The target is the MD-2-related lipid-recognition domain-containing protein from Sophophora.

Target sequence: MSKKGLILVLALIRLSEPNSISLDRVKCDKNPRYFRVLNVSLVNNTISADVDLLQTLKTGFRGHIDVQLRLSNAKKFQSLVQTDTDYCDLLSTLKDSLFRRWIKSVSKHSNFMENCPVPASHYVLKNWHIDMGLVPSYLLSGDYRLKAQVYYGKYHSKKQLVLVDCIVEATMRNK

Starting minibinder sequence: MKKIKSMLEYTEEDKAEIRELAKRVAKRFPDNMEVAISAAAIKVQFANPPLDSSPEAIDKLVKLLREIMDEIFS

Co-folded model of the target and the binder:
């Protein structure tokens, strides 16, 4: 998973008392032409990642994020927000956004690049724990599913070249 | 959505932008005001470089959105 998708998982994490969030599952599929290794592990809300990028990611790649919620009384997930943006523009935007503190936190546990282009290299994130104080209070209780893609081209077109495709599942509980 | 200048002291222009966003979101979730508020807050979070992530800023955003959605859903 690109840094963009991992950072946005934090948007699903919320303040404890009375609320808690549990990250239940992370699954990422990679494009093997671009990644030799793309492993993301999740243990007790602690995230680690091991990324071996074979080709420099030139500017122009995009991120698509779909945040979905299933309320406790509902059978199906519904999309709350979908956004699609140029990844390199997003990095600039996140520095000035509600995610700014999250980007700084990830940078302390990783050698992830904050600039584009992203060079072919080995990238790691080690034992990053999610600061519950960074989770916005407006997130509702329920099941969350975040679907993220990093890609070149136009979303859902014949010529879309998917680089990374991740699903993150989490449970939010208000006590 | 046009840039918001401050999440601690919204100008009338900022409030107008947030109101238009809230109207679009309310159409997507006409049966659940709390979902609409949450979705709108997330959208503002994705859109604006000057936004403050402090608990005070988040509380003010939610308060403004609730006032707006109360009007829309009434």
């Amino acid at each position: 998973m690109s840094k963009k998708g991992l950072i946005l998982v934090l948007a699903l994490i919320r303040l404890s008392e009375p609320n808690s969030i549990s990250l239940d599952r992370v699954k990422c599929d990679k494009n093997p032409r671009y990644f030799r290794v793309l492993n993301v592990s999740l243990v007790n809300n602690t995230i680690s990642a091991d990324v071996d990028l074979l080709q420099t990611l030139k500017t122009g790649f995009r991120g698509h994020i779909d945040v979905q919620l299933r309320l406790s009384n509902a059978k199906k997930f519904q999309s709350l927000v979908q956004t699609d943006t140029d990844y390199c523009d997003l990095l600039s935007t996140l520095k000035d956004s509600l995610f700014r503190r999250w980007i700084k936190s990830v940078s302390k546990h990783s050698n992830f690049m904050e600039n584009c282009p992203v060079p072919a290299s080995h990238y790691v994130l080690k034992n990053w724990h999610i600061d519950m104080g960074l989770v916005p209070s407006y997130l509702l209780s329920g099941d969350y599913r975040l679907k993220a893609q990093v890609y070149y081209g136009k979303y859902h077109s014949k010529k879309q070249l998917v680089l990374v495709d991740c699903i993150v599942e989490a449970t939010m509980r208000n006590k | 959505m046009k840039k918001i200048k401050s999440m601690l002291e919204y100008t009338e222009e900022d409030k107008a932008e947030i109101r238009e966003l809230a109207k679009r979101v309310a159409k997507r979730f006409p049966d659940n005001m709390e979902v609409a508020i949450s979705a709108a807050a997330i959208k503002v979070q994705f859109a604006n470089p000057p936004l403050d992530s402090s608990p005070e800023a988040i509380d003010k955003l939610v308060k403004l959105l609730r006032e707006i959605m109360d009007e829309i859903f009434s």

All structures and binding outcomes here come from a structure prediction model, not from experimental measurement.

## Mutant 1: Ile58 to His

Replacing Ile58 with His, in the binder's third helix, leaves predicted binding about the same. Both side chains rest against target Pro136 and Tyr138, so the more polar ring appears to be an adequate substitute. The starting sequence remains the working design.

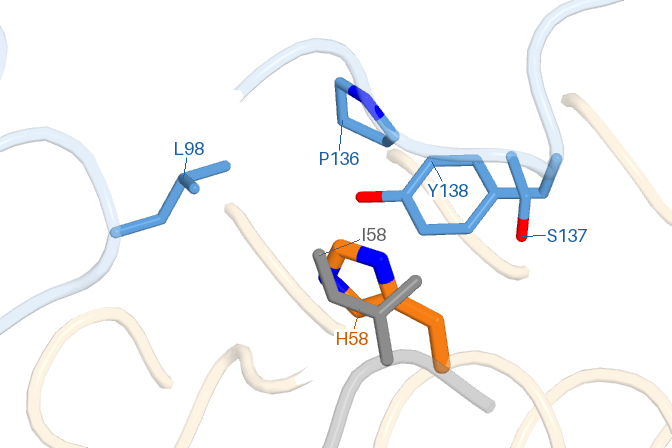
Ile58 to His near target Pro136 and Tyr138, with the old side chain gray, the new one orange and target residues blue. Throughout, dashed lines are the polar contacts of just the one model drawn; the text goes by what most predictions agree on, which may be fewer bonds.

## Mutant 2: Gln45 to Tyr

Gln45 to Tyr, in the binder's second helix, is predicted to weaken binding. Glutamine lies against target Tyr138 and hydrogen-bonds to it, whereas tyrosine keeps the contact without the bond. A bulky, rigid ring may fit less well here than a flexible amide. Gln45 stays.

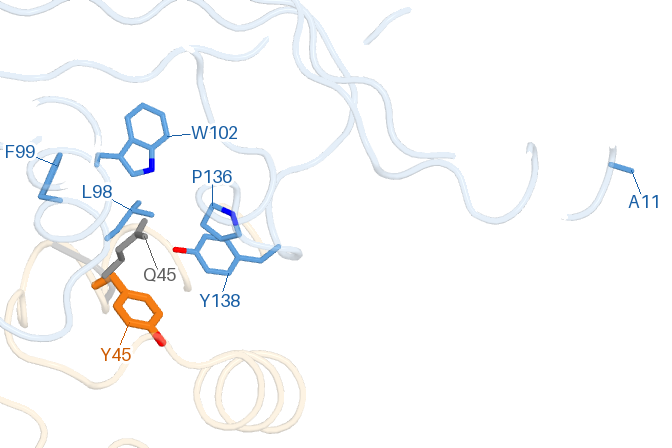
Gln45 to Tyr, with target Leu98, Phe99 and Tyr138.

## Mutant 3: Gln45 to Asn

Shortening the same side chain, Gln45 to Asn, makes no appreciable difference to predicted binding and is not kept. Asparagine gives up target Tyr138 and meets target Leu98 instead. The hydrogen bond thus seems dispensable, and its loss alone probably does not explain the tyrosine result.

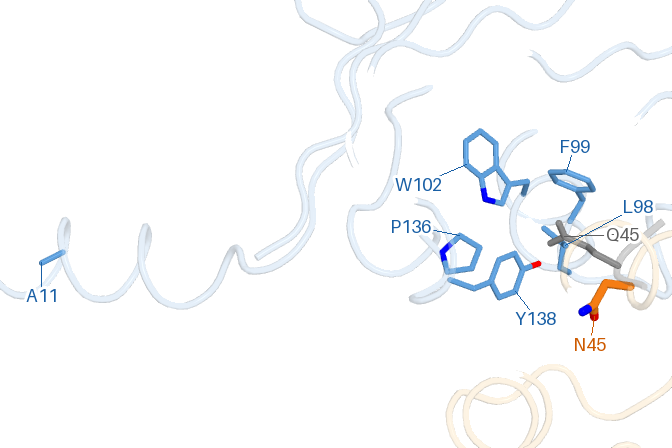
Gln45 to Asn, with target Leu98, Phe99 and Tyr138.

## Mutant 4: Ala39 to Pro

Ala39 to Pro, in the second helix, brings a large predicted loss. Alanine sits against target Leu80, but the mutant cannot be placed reliably on the target. Proline lacks the backbone NH needed for helical hydrogen bonding, so it probably distorts this helix. The working design is unchanged.

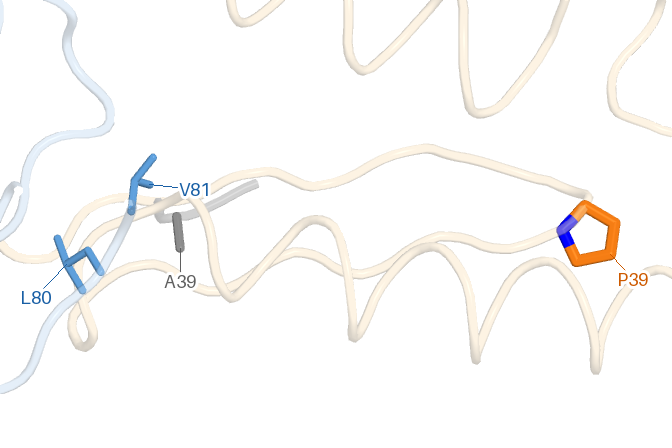
Ala39 to Pro, laid onto the working design's pose beside target Leu80 and Val81.

## Mutant 5: Phe46 to Leu

With Phe46 to Leu, further along the second helix, predicted binding holds steady. Phenylalanine reaches target Val81, Thr83 and Phe99, while the smaller leucine retains only Thr83. The contacts do not explain why this costs so little. Phe46 is retained.

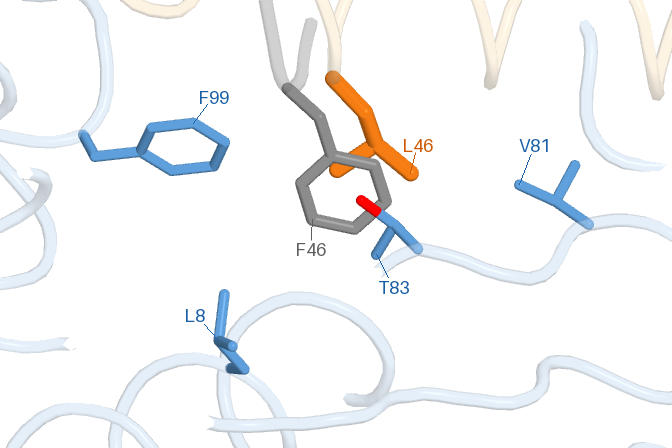
Phe46 to Leu, with target Val81, Thr83 and Phe99.

## Mutant 6: Ala41 to Ile

Ala41 to Ile is predicted to diminish binding and is dropped. This second-helix position touches target Tyr138 either way, but binder Ser38 loses its hydrogen bond to that tyrosine's backbone. The larger, branched side chain may nudge the helix away from the target loop.

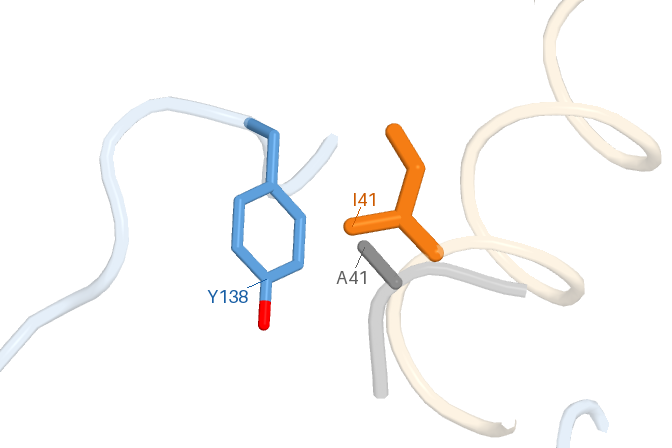
Ala41 to Ile beside target Tyr138.

## Mutant 7: Arg28 to Met

In the first helix, Arg28 to Met is predicted to be neutral. Arginine hydrogen-bonds to the backbone of target Ser79 and Leu80, while methionine finds no lasting partner. Elsewhere, the backbone of binder Ser53 gains a hydrogen bond to target Arg101, and binder Phe46 loses target Phe99. These shifts may offset one another, or the arginine's bonds may contribute little. Arg28 stays.

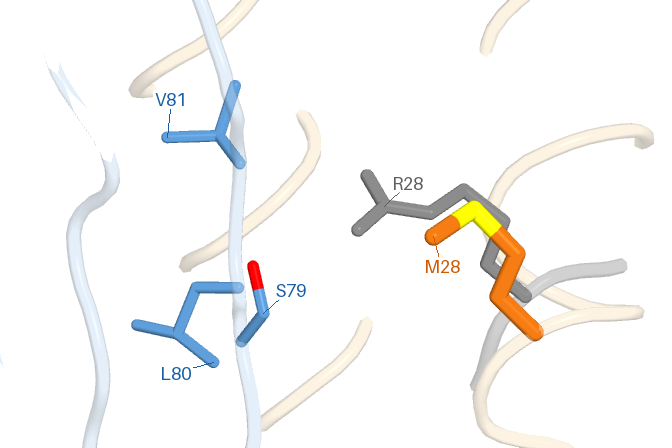
Arg28 to Met, with target Ser79, Leu80 and Val81.

## Mutant 8: Positions 32, 35 and 45

Asn32 to Ile in a loop, with Val35 to Ile and Gln45 to Ala in the second helix, is predicted to weaken binding greatly. Binder position 32 loses a faint contact with target Leu71, which Ile35 now reaches while keeping target Leu140. Ala45 loses the hydrogen bond to target Tyr138 and only grazes it. Trimming position 45 this far is a plausible cause, but the replacements cannot be judged separately. None is kept.

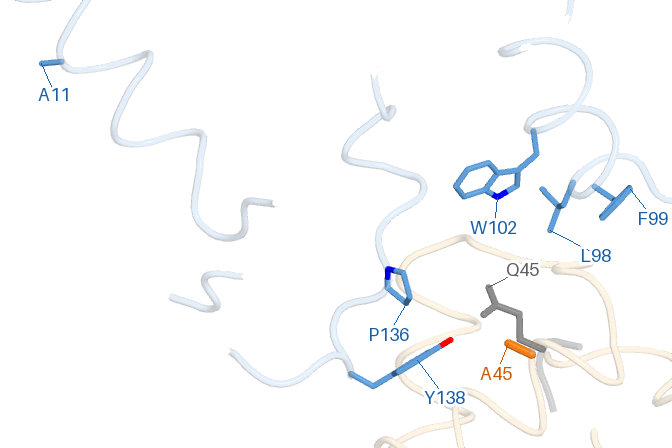
Gln45 to Ala, with target Leu98, Phe99 and Tyr138.

## Mutant 9: Positions 38, 45 and 46

Combining Ser38 to Val, Gln45 to Leu and Phe46 to Pro in the second helix produces a large predicted loss. Val38 trades serine's hydrogen bond for nonpolar contact along target Tyr138, Leu139 and Leu140. Leu45 touches target Tyr138 without bonding to it. Pro46 abandons target Val81, Thr83 and Phe99, merely brushing Leu94. At target Leu98, a backbone hydrogen bond with binder Asp52 appears as contact with binder Ser53 disappears.

A helical proline is again a likely culprit, though its effect is not isolated. The working design stands.

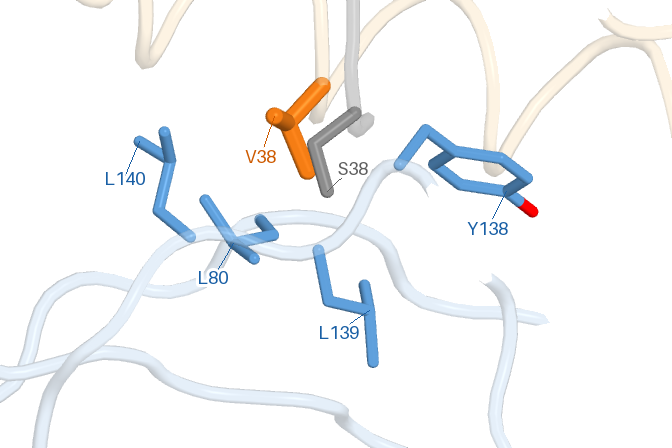
Ser38 to Val, with target Tyr138, Leu139 and Leu140.

## Mutant 10: Ala39 to Ser

Predicted binding is essentially unchanged by Ala39 to Ser, so the working design keeps alanine. Serine stays against target Leu80 and adds a hydrogen bond to its backbone, while binder Arg28 loses its own bond there. Exchanging one partner for another may bring no net benefit.

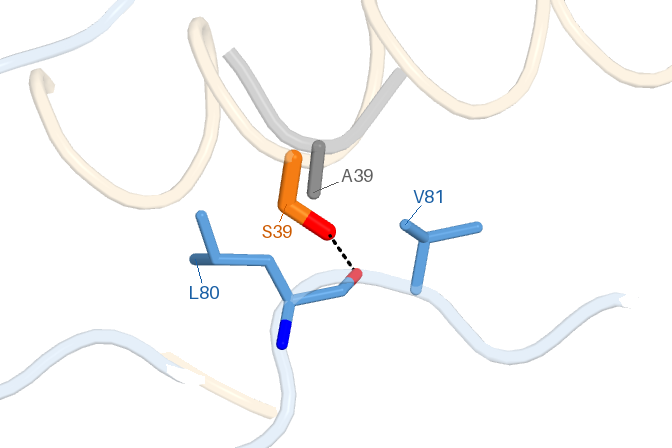
Ala39 to Ser beside target Leu80 and Val81.

## Mutant 11: Ile42 to Leu

Ile42 to Leu, in the second helix, is predicted to strengthen binding. Both isomers nestle among target Leu80, Val81, Tyr138 and Leu139, and binder Ser38 loses touch with target Leu140, so the contacts alone do not explain the gain. Leucine branches further from the backbone, which may suit both the helix and this hydrophobic patch. This mutant becomes the working design.

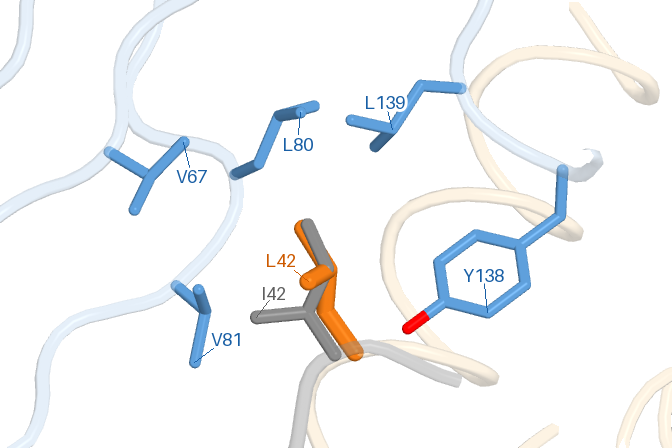
Ile42 to Leu among target Leu80, Val81, Tyr138 and Leu139.

## Mutant 12: Positions 38, 39 and 58

Together, Ser38 to Val, Ala39 to Ser and Ile58 to Trp give a predicted gain. Val38 exchanges a hydrogen bond to the backbone of target Tyr138 for contact with that residue, Leu139 and Leu140. Ser39 again takes over from binder Arg28 at the backbone of target Leu80. Ile58 touches only target Tyr138 in the working design, whereas the broad tryptophan ring spans Val135, Pro136, Ser137 and Tyr138.

Fuller coverage of this target loop may outweigh the contacts lost by binder Phe29 and Val35, with target Leu80 and Leu140 respectively. No single replacement can be credited, and all three are carried forward.

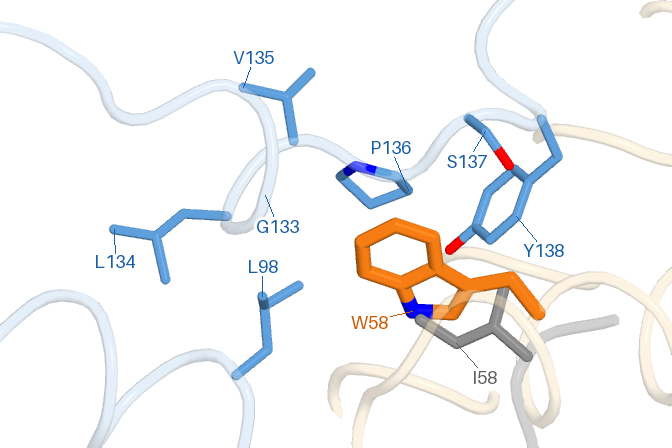
Ile58 to Trp, with target Val135, Pro136, Ser137 and Tyr138.

## Mutant 13: Pro50 to Glu

Pro50 to Glu, in a binder loop, is predicted to boost binding. Proline leans on target Ser97, while glutamate only skims Leu94, Asp96 and Ser97. The benefit seems indirect: binder Phe46 gains target Val67, binder Pro49 gains target Phe99, and binder Gln45 recovers its hydrogen bond to target Tyr138, which is missing in the preceding mutant. A more flexible loop may let these neighbours settle. Glu50 joins the working design.

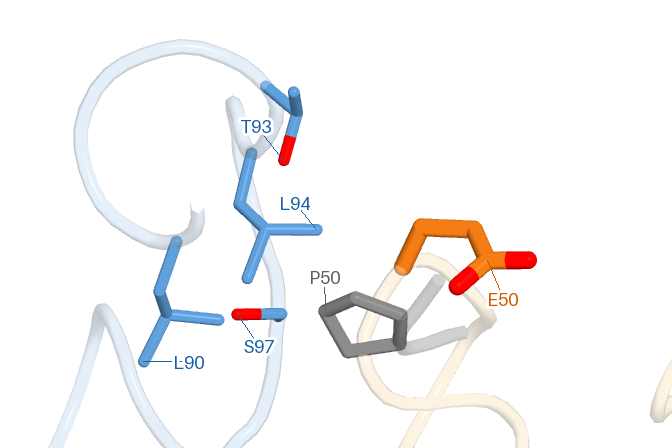
Pro50 to Glu near target Leu94 and Ser97.

## Mutant 14: Gln45 to Met

A predicted loss follows from Gln45 to Met. Methionine leaves target Tyr138, hydrogen bond included, for Leu98. Binder Ala41 and Leu42 also lose that tyrosine, and binder Val38 loses target Leu139. New contacts by binder Val35, Pro49 and Ser53 apparently do not compensate. Since asparagine makes a similar switch harmlessly in the starting design, the wider loosening may be what matters. Gln45 stays.

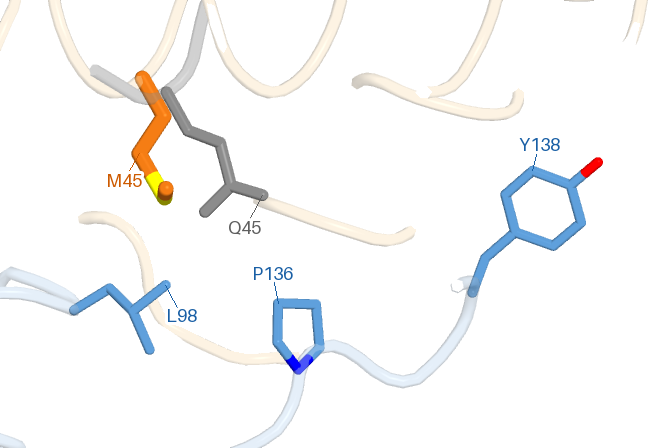
Gln45 to Met, with target Leu98, Pro136 and Tyr138.

## Mutant 15: Lys43 to Arg

Lys43 to Arg, in the second helix, is predicted to diminish binding and is set aside. Arginine preserves the charge and the contact with target Val81, and adds a hydrogen bond to the backbone of target Leu80. Binder Val35 and Pro49 also gain interactions. However, binder Ala41 and Leu42 again lose target Tyr138, and binder Val38 loses target Leu139, suggesting that close packing against this loop is worth more than the additions.

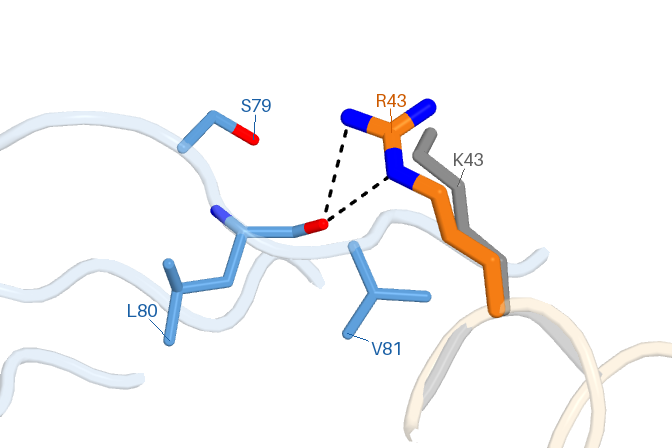
Lys43 to Arg beside target Ser79, Leu80 and Val81.

## Mutant 16: Positions 32, 42 and 45

Asn32 to Met, Leu42 to Met and Gln45 to Tyr are jointly predicted to weaken binding sharply. Met32 grazes target Gln78 instead of Leu71. Met42 keeps target Leu80 and Val81 but trades Tyr138 and Leu139 for Val67, and Tyr45 has no stable partner. Binder Val38, Ala41 and Trp58 also lose contacts along the target's Tyr138 loop, although binder Glu34, Val35 and Asp59 gain some. The rearrangement there is a likely cause, with each replacement's share unknown. None is carried forward.

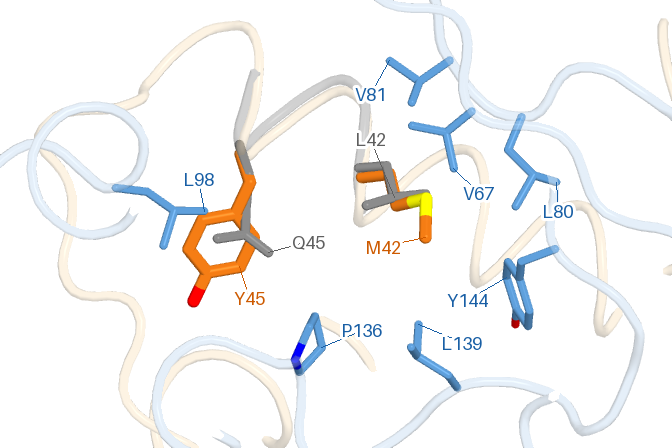
Leu42 to Met and Gln45 to Tyr, with target Val67, Leu80, Val81 and Leu139.

## Mutant 17: Leu42 to Glu

Leu42 to Glu causes a large predicted loss. Leucine lies among target Leu80, Val81, Tyr138 and Leu139, whereas the mutant has no trustworthy bound arrangement. Burying a carboxylate in such nonpolar surroundings is probably too costly. Leu42 stays.

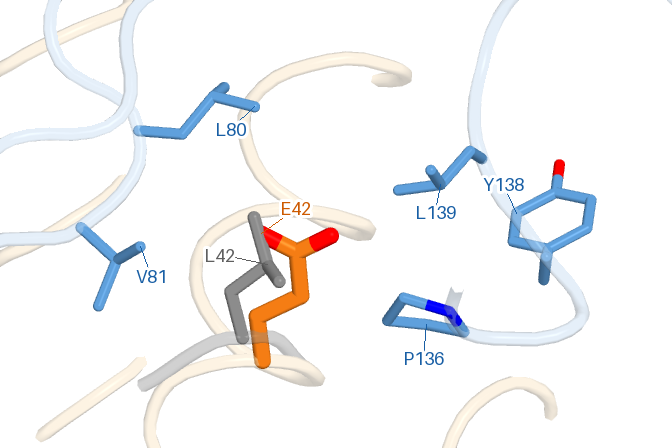
Leu42 to Glu, with target Leu80, Val81, Tyr138 and Leu139.

## What the predictions favor

The best design is mutant 13, predicted to bind far more strongly than the start. It carries Ser38 to Val, Ala39 to Ser, Ile42 to Leu, Pro50 to Glu and Ile58 to Trp.

Final sequence: MKKIKSMLEYTEEDKAEIRELAKRVAKRFPDNMEVAIVSAALKVQFANPELDSSPEAWDKLVKLLREIMDEIFS

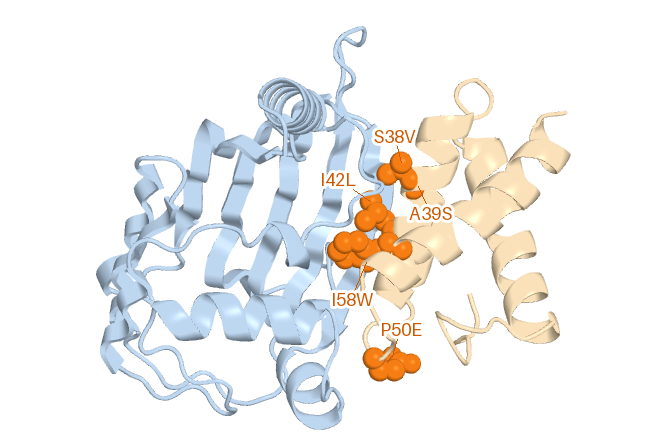
The final complex, with the target pale blue, the binder pale orange and side chains that differ from the start as orange spheres.

The predictions favor a binder helix that bridges the target's Leu80 and Val81 strand and its Tyr138 loop. Binder position 42 touches both and does best with leucine among the residues tried. Binder Val38, a small Ala41, Trp58 and Val62 surround target Tyr138, while binder Ser39 bonds to the strand's backbone, although Val38, Ser39 and Trp58 show a benefit only as a set.

Elsewhere on the binder, the predictions favor an amide at 45, lysine over arginine at 43, and glutamate over proline at loop position 50, with either phenylalanine or leucine tolerated at 46. They disfavor proline in the second helix, negative charge at 42, extra bulk at 41, and replacements that gain a hydrogen bond at the expense of packing around target Tyr138.